The starting design is an 80-residue minibinder that rests two helices and a loop against the transketolase N-terminal subunit, at a site formed by both ends of the target chain.

Target sequence: MNVNVRIRYLKNLCTQVRRDILRMVNNANSGHPGGSLGCTEFFVALYQEIMHYDPKKFSMEGKAEDHFFLSNGHISPVYYSVLARSGFFSIKELSSFRKLNSRLQGHPSVHGNLPGIRISSGSLGQGMSVSIGVAISKKLSKDNNSLIYSLHGDGELNEGQIWESVLYAGSKGIDNYIATVDYNRQQIDGNTDEVLPLGNLKKKFESFDWKVLEELKGNNIQKVINILKKAKNETGKGSPVIIILYTEMGYGVDFMVGNNVWHGKSPNEEELKKALFQLPETLGDFPKI

Starting sequence: SIRAIFLKILRLLRRQLREAREVLRDGERISDGEARNLEGSVAAQADVLRDVDTRESRQIRRVGRQIIRVLRRILRRQRQ

The two are predicted to dock like this:
């Protein structure tokens, strides 16, 4: 396929995913649009260009397939949208986000048997230790060509327990694991650096024997694809890999970008209309039921 | 595959054309934002295809032009 055609298509897919995110949280009158909008390129790149999987033959064991775990589970709208548009389930089901008895709960859960979900996300971001456990299991089972991916919010790095996992993975050389930190400096209470400074993240991870990569343009689909490919090339060398990915919360909507109000506020009907006028329909909206 | 992408695009544009024709047929109105979104959708697909010349890409362009013609008719009626 022509590389330029593919990239232009993926940009259109990002626009369509952003429409899905906003329509899902509006329809539920709840949810977290800001981080979902900011991570759109990461999810599109990961599922469309990077991970090895077959959505038509999904199984919980996923032998010879890459696995992904979302630790900051509140940005589930982007995750559900990208799973559906990657063929794991019908986009029609996106209308059921956060509805009673839906498979699309506010945080991903294995209990609903939604294809594409293998690990439940807790509210406190326990995803790194779970991801490391899966990475170890892959090595023990001789599934040596599969990689484990996870995504973390920058606020999770304020929790001491994540650093125990970082220490363990580095000291044990868990090298089939790529973590990504969504660094947008936004939490419910304000800018992350203003609330609890994280210091020099690169130096911290390097001191625990991690390979650290950075991408300053986390809302540029080509750059996100490139940094994920670089991360894959660093696997198998005796160190876990982390990407510090710089994103803008609320990216794609002029009144949401960089505004932490939209971390956990769902748009009302008028706000939704204003947002969708900036995000043309490119691959078909899911039907509302 | 590139063919699968083009079929998805065609499905969207054909739905949009049907809906636009229904708006025109029924005498309904379209908002400025809805009109901009429809134009933006057609333009976004033209951008994907701008250096591709296949049977499918020509069909996509044809449906896109039909959408724009129907939209212009709706807007002219609304100004009267």
């Amino acid at each position: 396929m022509n590389v330029n055609v593919r990239i232009r298509y993926l940009k259109n897919l990002c626009t369509q995913v952003r429409r899905d995110i906003l329509r899902m949280v509006n329809n539920a009158n709840s949810g977290h649009p800001g981080g979902s909008l900011g991570c759109t390129e990461f999810f599109v790149a990961l599922y469309q260009e990077i991970m090895h999987y077959d959505p038509k033959k999904f199984s919980m064991e996923g032998k010879a397939e890459d696995h992904f775990f979302l630790s900051n589970g509140h940005i589930s709208p982007v995750y559900y949208s990208v799973l559906a548009r990657s063929g794991f389930f019908s986009i029609k089901e996106l209308s059921s986000f956060r509805k009673l008895n839906s498979r699309l709960q506010g945080h991903p859960s294995v209990h609903g048997n939604l294809p594409g979900i293998r690990i439940s996300s807790g509210s406190l971001g326990q995803g790194m230790s779970v991801s490391i456990g899966v990475a170890i299991s892959k090595k023990l089972s001789k599934d040596n060509n599969s990689l484990i991916y996870s995504l973390h919010g920058d606020g999770e790095l304020n929790e001491g327990q994540i650093w125990e996992s970082v220490l363990y993975a580095g000291s044990k050389g868990i090298d089939n694991y790529i973590a990504t930190v969504d660094y947008n400096r936004q939490q419910i209470d304000g800018n992350t650096d203003e609330v609890l400074p994280l210091g020099n993240l690169k130096k911290k991870f390097e001191s625990f024997d991690w390979k650290v990569l950075e991408e300053l343009k986390g809302n540029n689909i080509q750059k996100v694809i490139n940094i994920l490919k670089k991360a894959k090339n660093e696997t198998g060398k005796g160190s876990p890999v982390i990407i510090i990915l710089y994103t803008e919360m609320g990216y794609g909507v002029d009144f949401m970008v960089g505004n932490n109000v939209w971390h956990g506020k769902s748009p009302n009907e008028e706000e939704l209309k204003k947002a969708l006028f900036q995000l043309p329909e490119t691959l078909g909206d899911f039907p509302k039921i | 595959s590139i063919r699968a992408i083009f079929l998805k695009i065609l499905r969207l544009l054909r739905r949009q054309l049907r809906e636009a024709r229904e708006v025109l047929r029924d005498g309904e109105r379209i908002s400025d934002g809805e009109a901009r979104n429809l134009e933006g959708s057609v333009a976004a697909q033209a951008d994907v295809l701008r250096d591709v010349d296949t049977r499918e890409s020509r069909q996509i362009r044809r449906v896109g032009r039909q959408i724009i013609r129907v939209l212009r008719r709706i807007l002219r009626r609304q100004r009267q």

All structures and effects on binding are computed estimates, untested by experiment.

In binder helix 1, Ile2 and Ile5 lie against target Met1, and Ile5 also meets Tyr9. Further along, Leu12 covers target Glu281 to Leu283, and Arg15 forms a salt bridge with Glu281. In helix 2, Asn37, Ser41 and Gln45 hydrogen-bond to the target's C-terminal backbone. The binder's own backbone bonds to target Asn12 at Ala44, and to target Arg8 at Asp47 and Val48. Arg8 also pairs with binder Asp51 and lies close to the like charge of binder Arg50.

For the K8N+L12Y+Q16H+D51N variant, we expect much weaker binding than for the starting design, which remains the current lead. No reliable pose emerges. Neutralizing binder Asp51 would remove its salt bridge to target Arg8, and tyrosine may fit poorly in place of Leu12, but the four mutations cannot be judged separately.

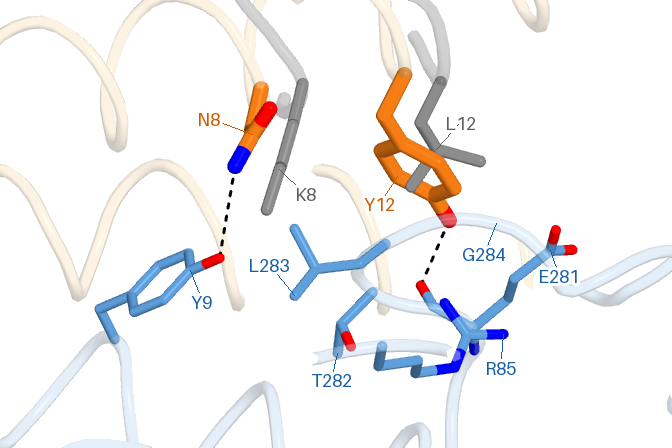
L12Y and K8N near target Tyr9 and Glu281 to Gly284, with old side chains gray, new ones orange and target residues blue. Each close-up shows one of several predicted models, with close polar atoms joined by dashes; some don't hold up in repeat predictions, and the text doesn't count them.

The predicted consequence of I9A+D47Q is greatly weakened binding. Binder Ile9 has no stable target contact, and Asp47 bonds to target Arg8 through backbone atoms that glutamine shares, so the contacts do not explain why the variant cannot be placed reliably. Shortening Ile9 may disturb the binder's own packing.

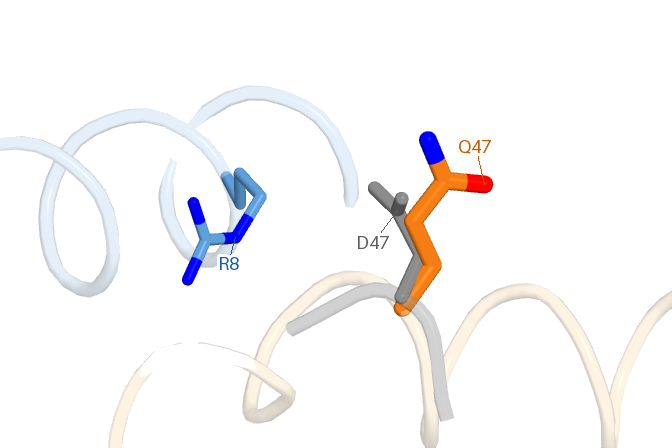
D47Q beside target Arg8, overlaid on the lead's pose.

Modeling suggests that, upon D51V+V52W, the binder loses much of its affinity. Trp52 settles against target Val5, while binder Glu34 and Asp47 gain packing with Phe277 and Arg8, respectively. However, target Arg8 loses its salt bridge and its bonds to the binder backbone, and binder Ile5 leaves Met1. The added packing apparently cannot replace these interactions.

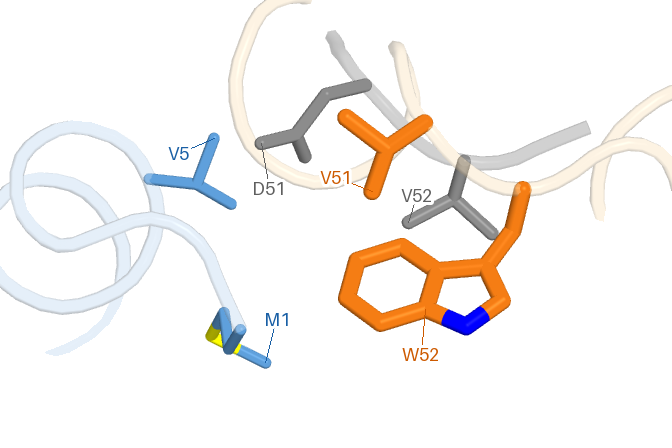
D51V+V52W near target Met1 and Val5, with the earlier binder overlaid on the new pose.

For R15I+A44Y, binding is expected to be far weaker than the current lead's, and the pose is uncertain. Isoleucine cannot keep the salt bridge to target Glu281. Binder Ala44 sits close enough for its backbone to bond to target Asn12, so a tyrosine ring may crowd that spot. Either mutation could be responsible.

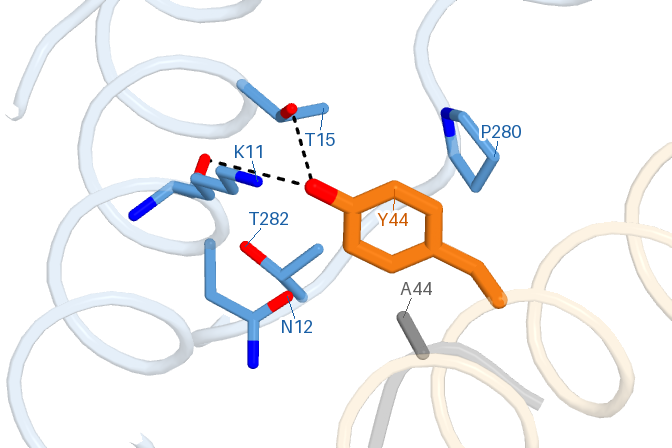
A44Y among target Lys11, Asn12, Thr15, Pro280 and Thr282.

The computed effect of I2E is strengthened binding, and this variant becomes the current lead. Glu2 lies against target Met1 as isoleucine does, and binder Val52 now meets target Val5 more closely. No new salt bridge appears. Glutamate may keep the contact through its methylene groups while its charge suits the start of a helix.

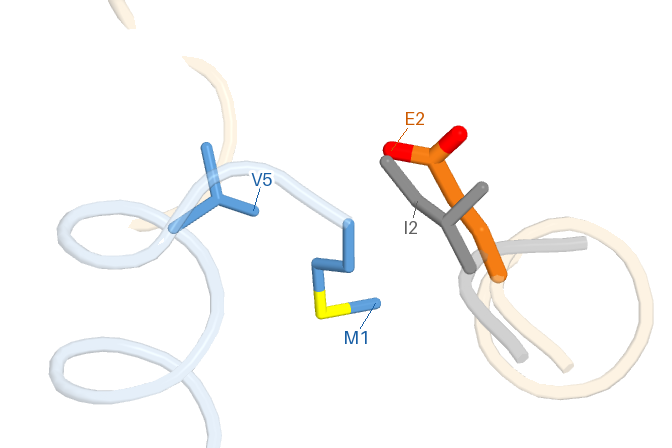
I2E beside target Met1 and Val5.

Upon E34V+A44N+R50E+D51Q, modeled affinity falls sharply, and no dependable pose remains. Reversing the charge of binder Arg50 could relieve repulsion from target Arg8, but the variant also removes the Asp51 charge that pairs with it. It further enlarges Ala44 and replaces Glu34, which rests on target Phe277, so the value of R50E alone is unknown.

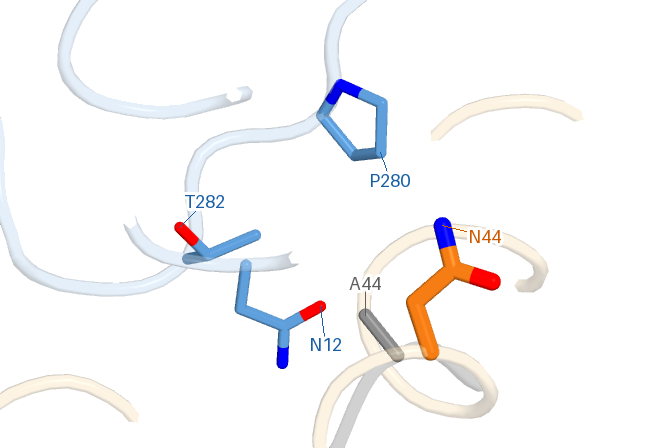
A44N near target Asn12, Pro280 and Thr282, overlaid on the lead's pose.

We expect E2D+L12M+S31F+D47S to bind far more weakly than the current lead. The mutations shorten the side chain on target Met1, put a more flexible one against Glu281 to Leu283, add bulk near Phe277 and remove an acid near Arg8. Without a trustworthy pose, the cause stays unresolved.

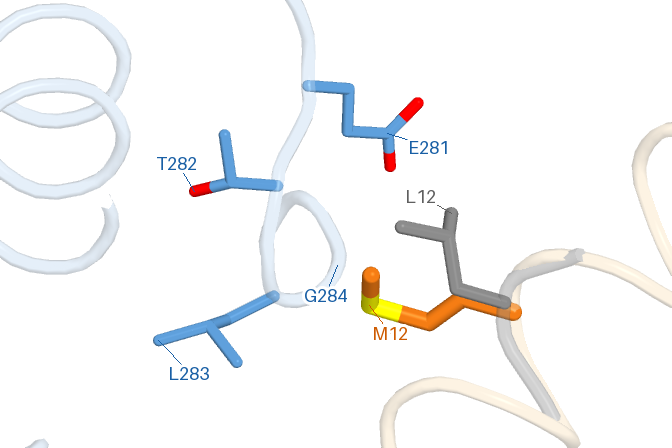
L12M beside target Glu281 to Gly284, overlaid on the lead's pose.

The predicted consequence of L12F+Q16K is stronger binding, and both mutations join I2E in the lead. Binder Phe12 keeps the leucine's contacts and extends them to target Gly284. Lys16 forms a salt bridge with target Glu281, which glutamine only grazes. Elsewhere, binder Ile5 gains contact with target Arg6, while Val52 loosens from Val5. A broad ring and a positive charge plausibly suit this acidic target loop, although neither is tested alone.

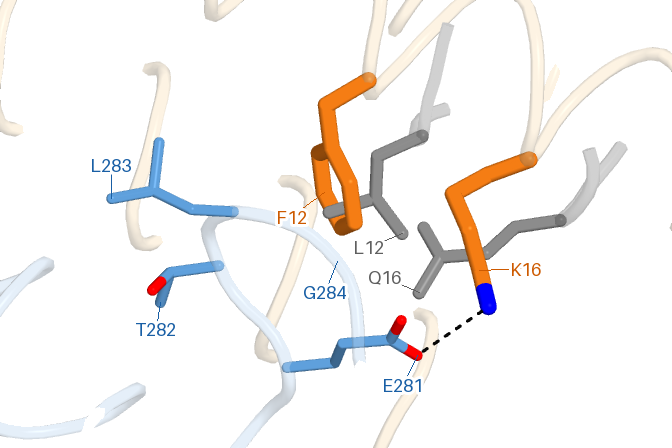
L12F+Q16K against target Glu281, Thr282, Leu283 and Gly284.

Modeling suggests that N37K costs the binder much of its affinity. Asn37 hydrogen-bonds to the backbone of target Leu276 and Glu281 and rests against Pro280, whereas lysine exchanges all of this for contact with Phe277. A short amide can both donate and accept hydrogen bonds, and it probably fits this backbone in a way that a long, donor-only side chain cannot.

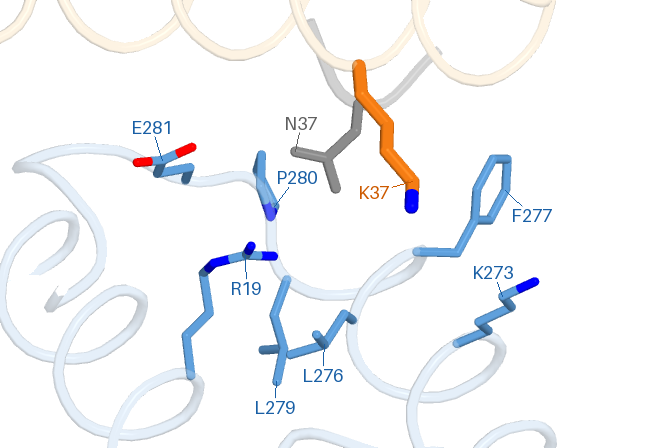
N37K among target residues including Leu276, Phe277, Pro280 and Glu281.

For E22A, we expect binding on par with the current lead's, and the lead is unchanged. Neither glutamate nor alanine at this helix 1 position makes lasting contact with the target, consistent with a neutral result.

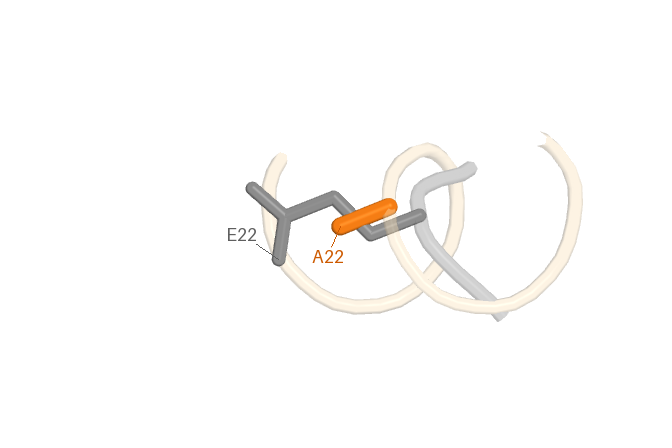
E22A, with no target residue near enough to draw.

The computed result of E22A+Q45S+A46L+L49P is strengthened binding, and all four mutations are carried forward. The contacts offer no clear explanation. Binder Ser45 gives up the glutamine's hydrogen bond to target Thr282 and only brushes that residue and Asn12, while Ile5 loses contact with target Arg6. The other mutated positions do not engage the target. Since E22A alone is neutral, the helix 2 mutations may help by adjusting the binder's shape, perhaps where proline enters at the helix end.

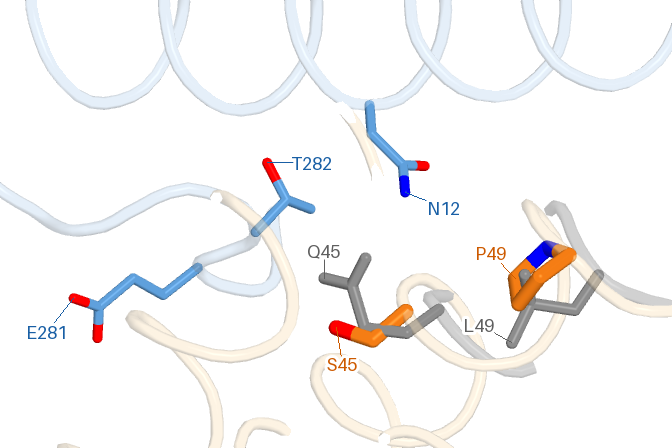
Q45S and L49P with target Asn12, Glu281 and Thr282.

Upon E2W+F12K+R15Y+E34V, the binder is modeled to lose a great deal of affinity, and its placement becomes uncertain. In the current lead, Glu2, Arg15 and Glu34 touch the target only lightly, whereas Phe12 spans target Glu281 to Gly284. Loss of that ring is therefore a plausible cause, though not an isolated one.

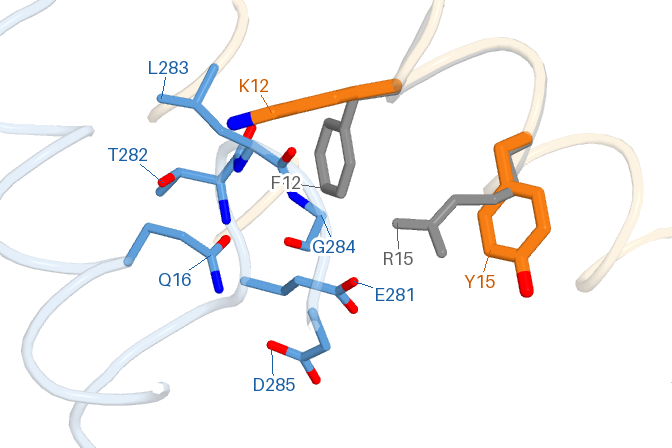
F12K and R15Y near target Gln16 and Glu281 to Asp285, overlaid on the lead's pose.

For S1V+F6Y+D47I+R50Q, expected binding is much weaker than the current lead's. Binder Ile47 keeps the backbone bond to target Arg8 and adds packing against Val5, Arg8 and Tyr9. Around it, however, binder Val48 and Gln50 disengage from Arg8, and Lys8 loses its hydrogen bond to Tyr9. Binder Tyr6 only skims Val5, where phenylalanine packs, and Val1 loses a faint contact with Met1. One improved contact may come at its neighbors' expense, although the other mutations could also cause these losses.

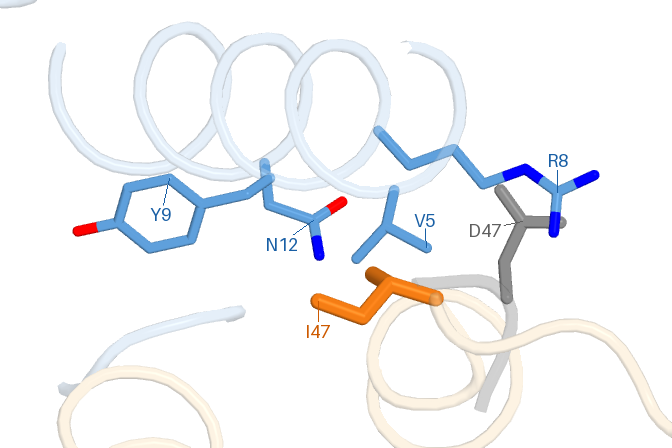
D47I among target Val5, Arg8, Tyr9 and Asn12.

The predicted consequence of I9V+S45A is preserved binding, and the variant is not adopted. Trimming these binder side chains removes only marginal contacts with target Leu283 and Thr282, while binder Asp47 gains packing against Arg8. The Ser45 hydroxyl thus appears dispensable.

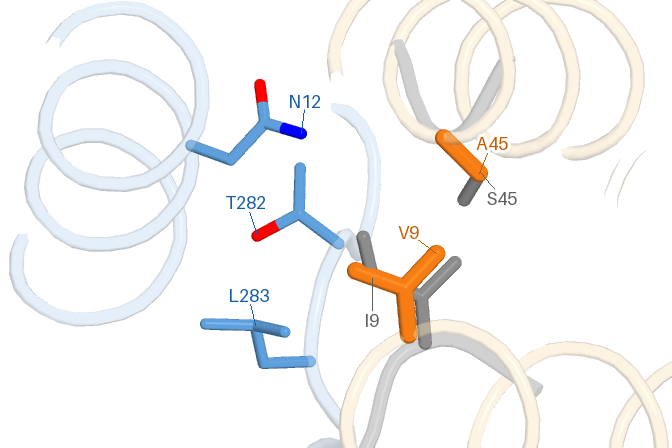
I9V+S45A near target Asn12, Thr282 and Leu283.

Modeling suggests that, upon E2Q, the binder retains its affinity, and the lead keeps Glu2. Both side chains make glancing contact with target Met1, Asn2 and Val5, so a negative charge seems unnecessary here in this background.

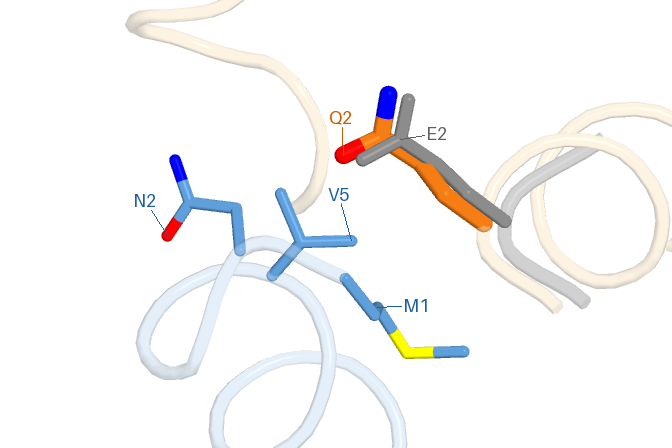
E2Q beside target Met1, Asn2 and Val5.

The best design overall carries I2E+L12F+Q16K+E22A+Q45S+A46L+L49P. It is predicted to bind far more strongly than the starting design, with a confidently modeled interface.

Final sequence: SERAIFLKILRFLRRKLREARAVLRDGERISDGEARNLEGSVAASLDVPRDVDTRESRQIRRVGRQIIRVLRRILRRQRQ

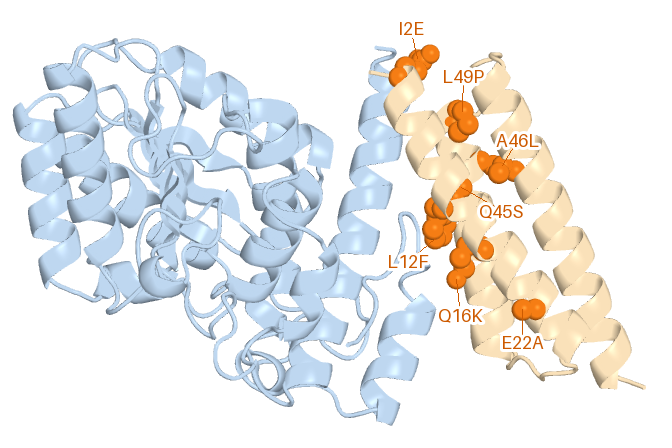
The final complex, with the target pale blue, the binder pale orange and side chains that differ from the start as orange spheres.

The predictions favor a binder that holds both ends of the target chain. At the C-terminal end, the clearest preference is for a short amide at binder position 37, which bonds to the target backbone alongside the small, polar Ser41. Phenylalanine at position 12 and lysine at 16 are favored as a pair, covering target Glu281 to Gly284 and complementing the Glu281 charge.

At the N-terminal end, the favored design sets hydrophobic Ile5, Phe6 and Val48 against target Met1, Val5 and Tyr9, with binder Lys8 hydrogen-bonding to Tyr9. It holds target Arg8 through acidic Asp51 and the backbone at positions 47 and 48, and keeps the small Ala44 beside target Asn12. Binder position 2 accepts glutamate or glutamine, position 22 glutamate or alanine, and position 45 serine or alanine.

The predictions disfavor lysine at binder position 37. They also argue against enlarging Ala44 or replacing Asp47, Arg50 or Asp51, although that evidence comes only from combined mutations. Extra hydrophobic contact is not favored where it comes with the loss of hydrogen bonds or the salt bridge to target Arg8.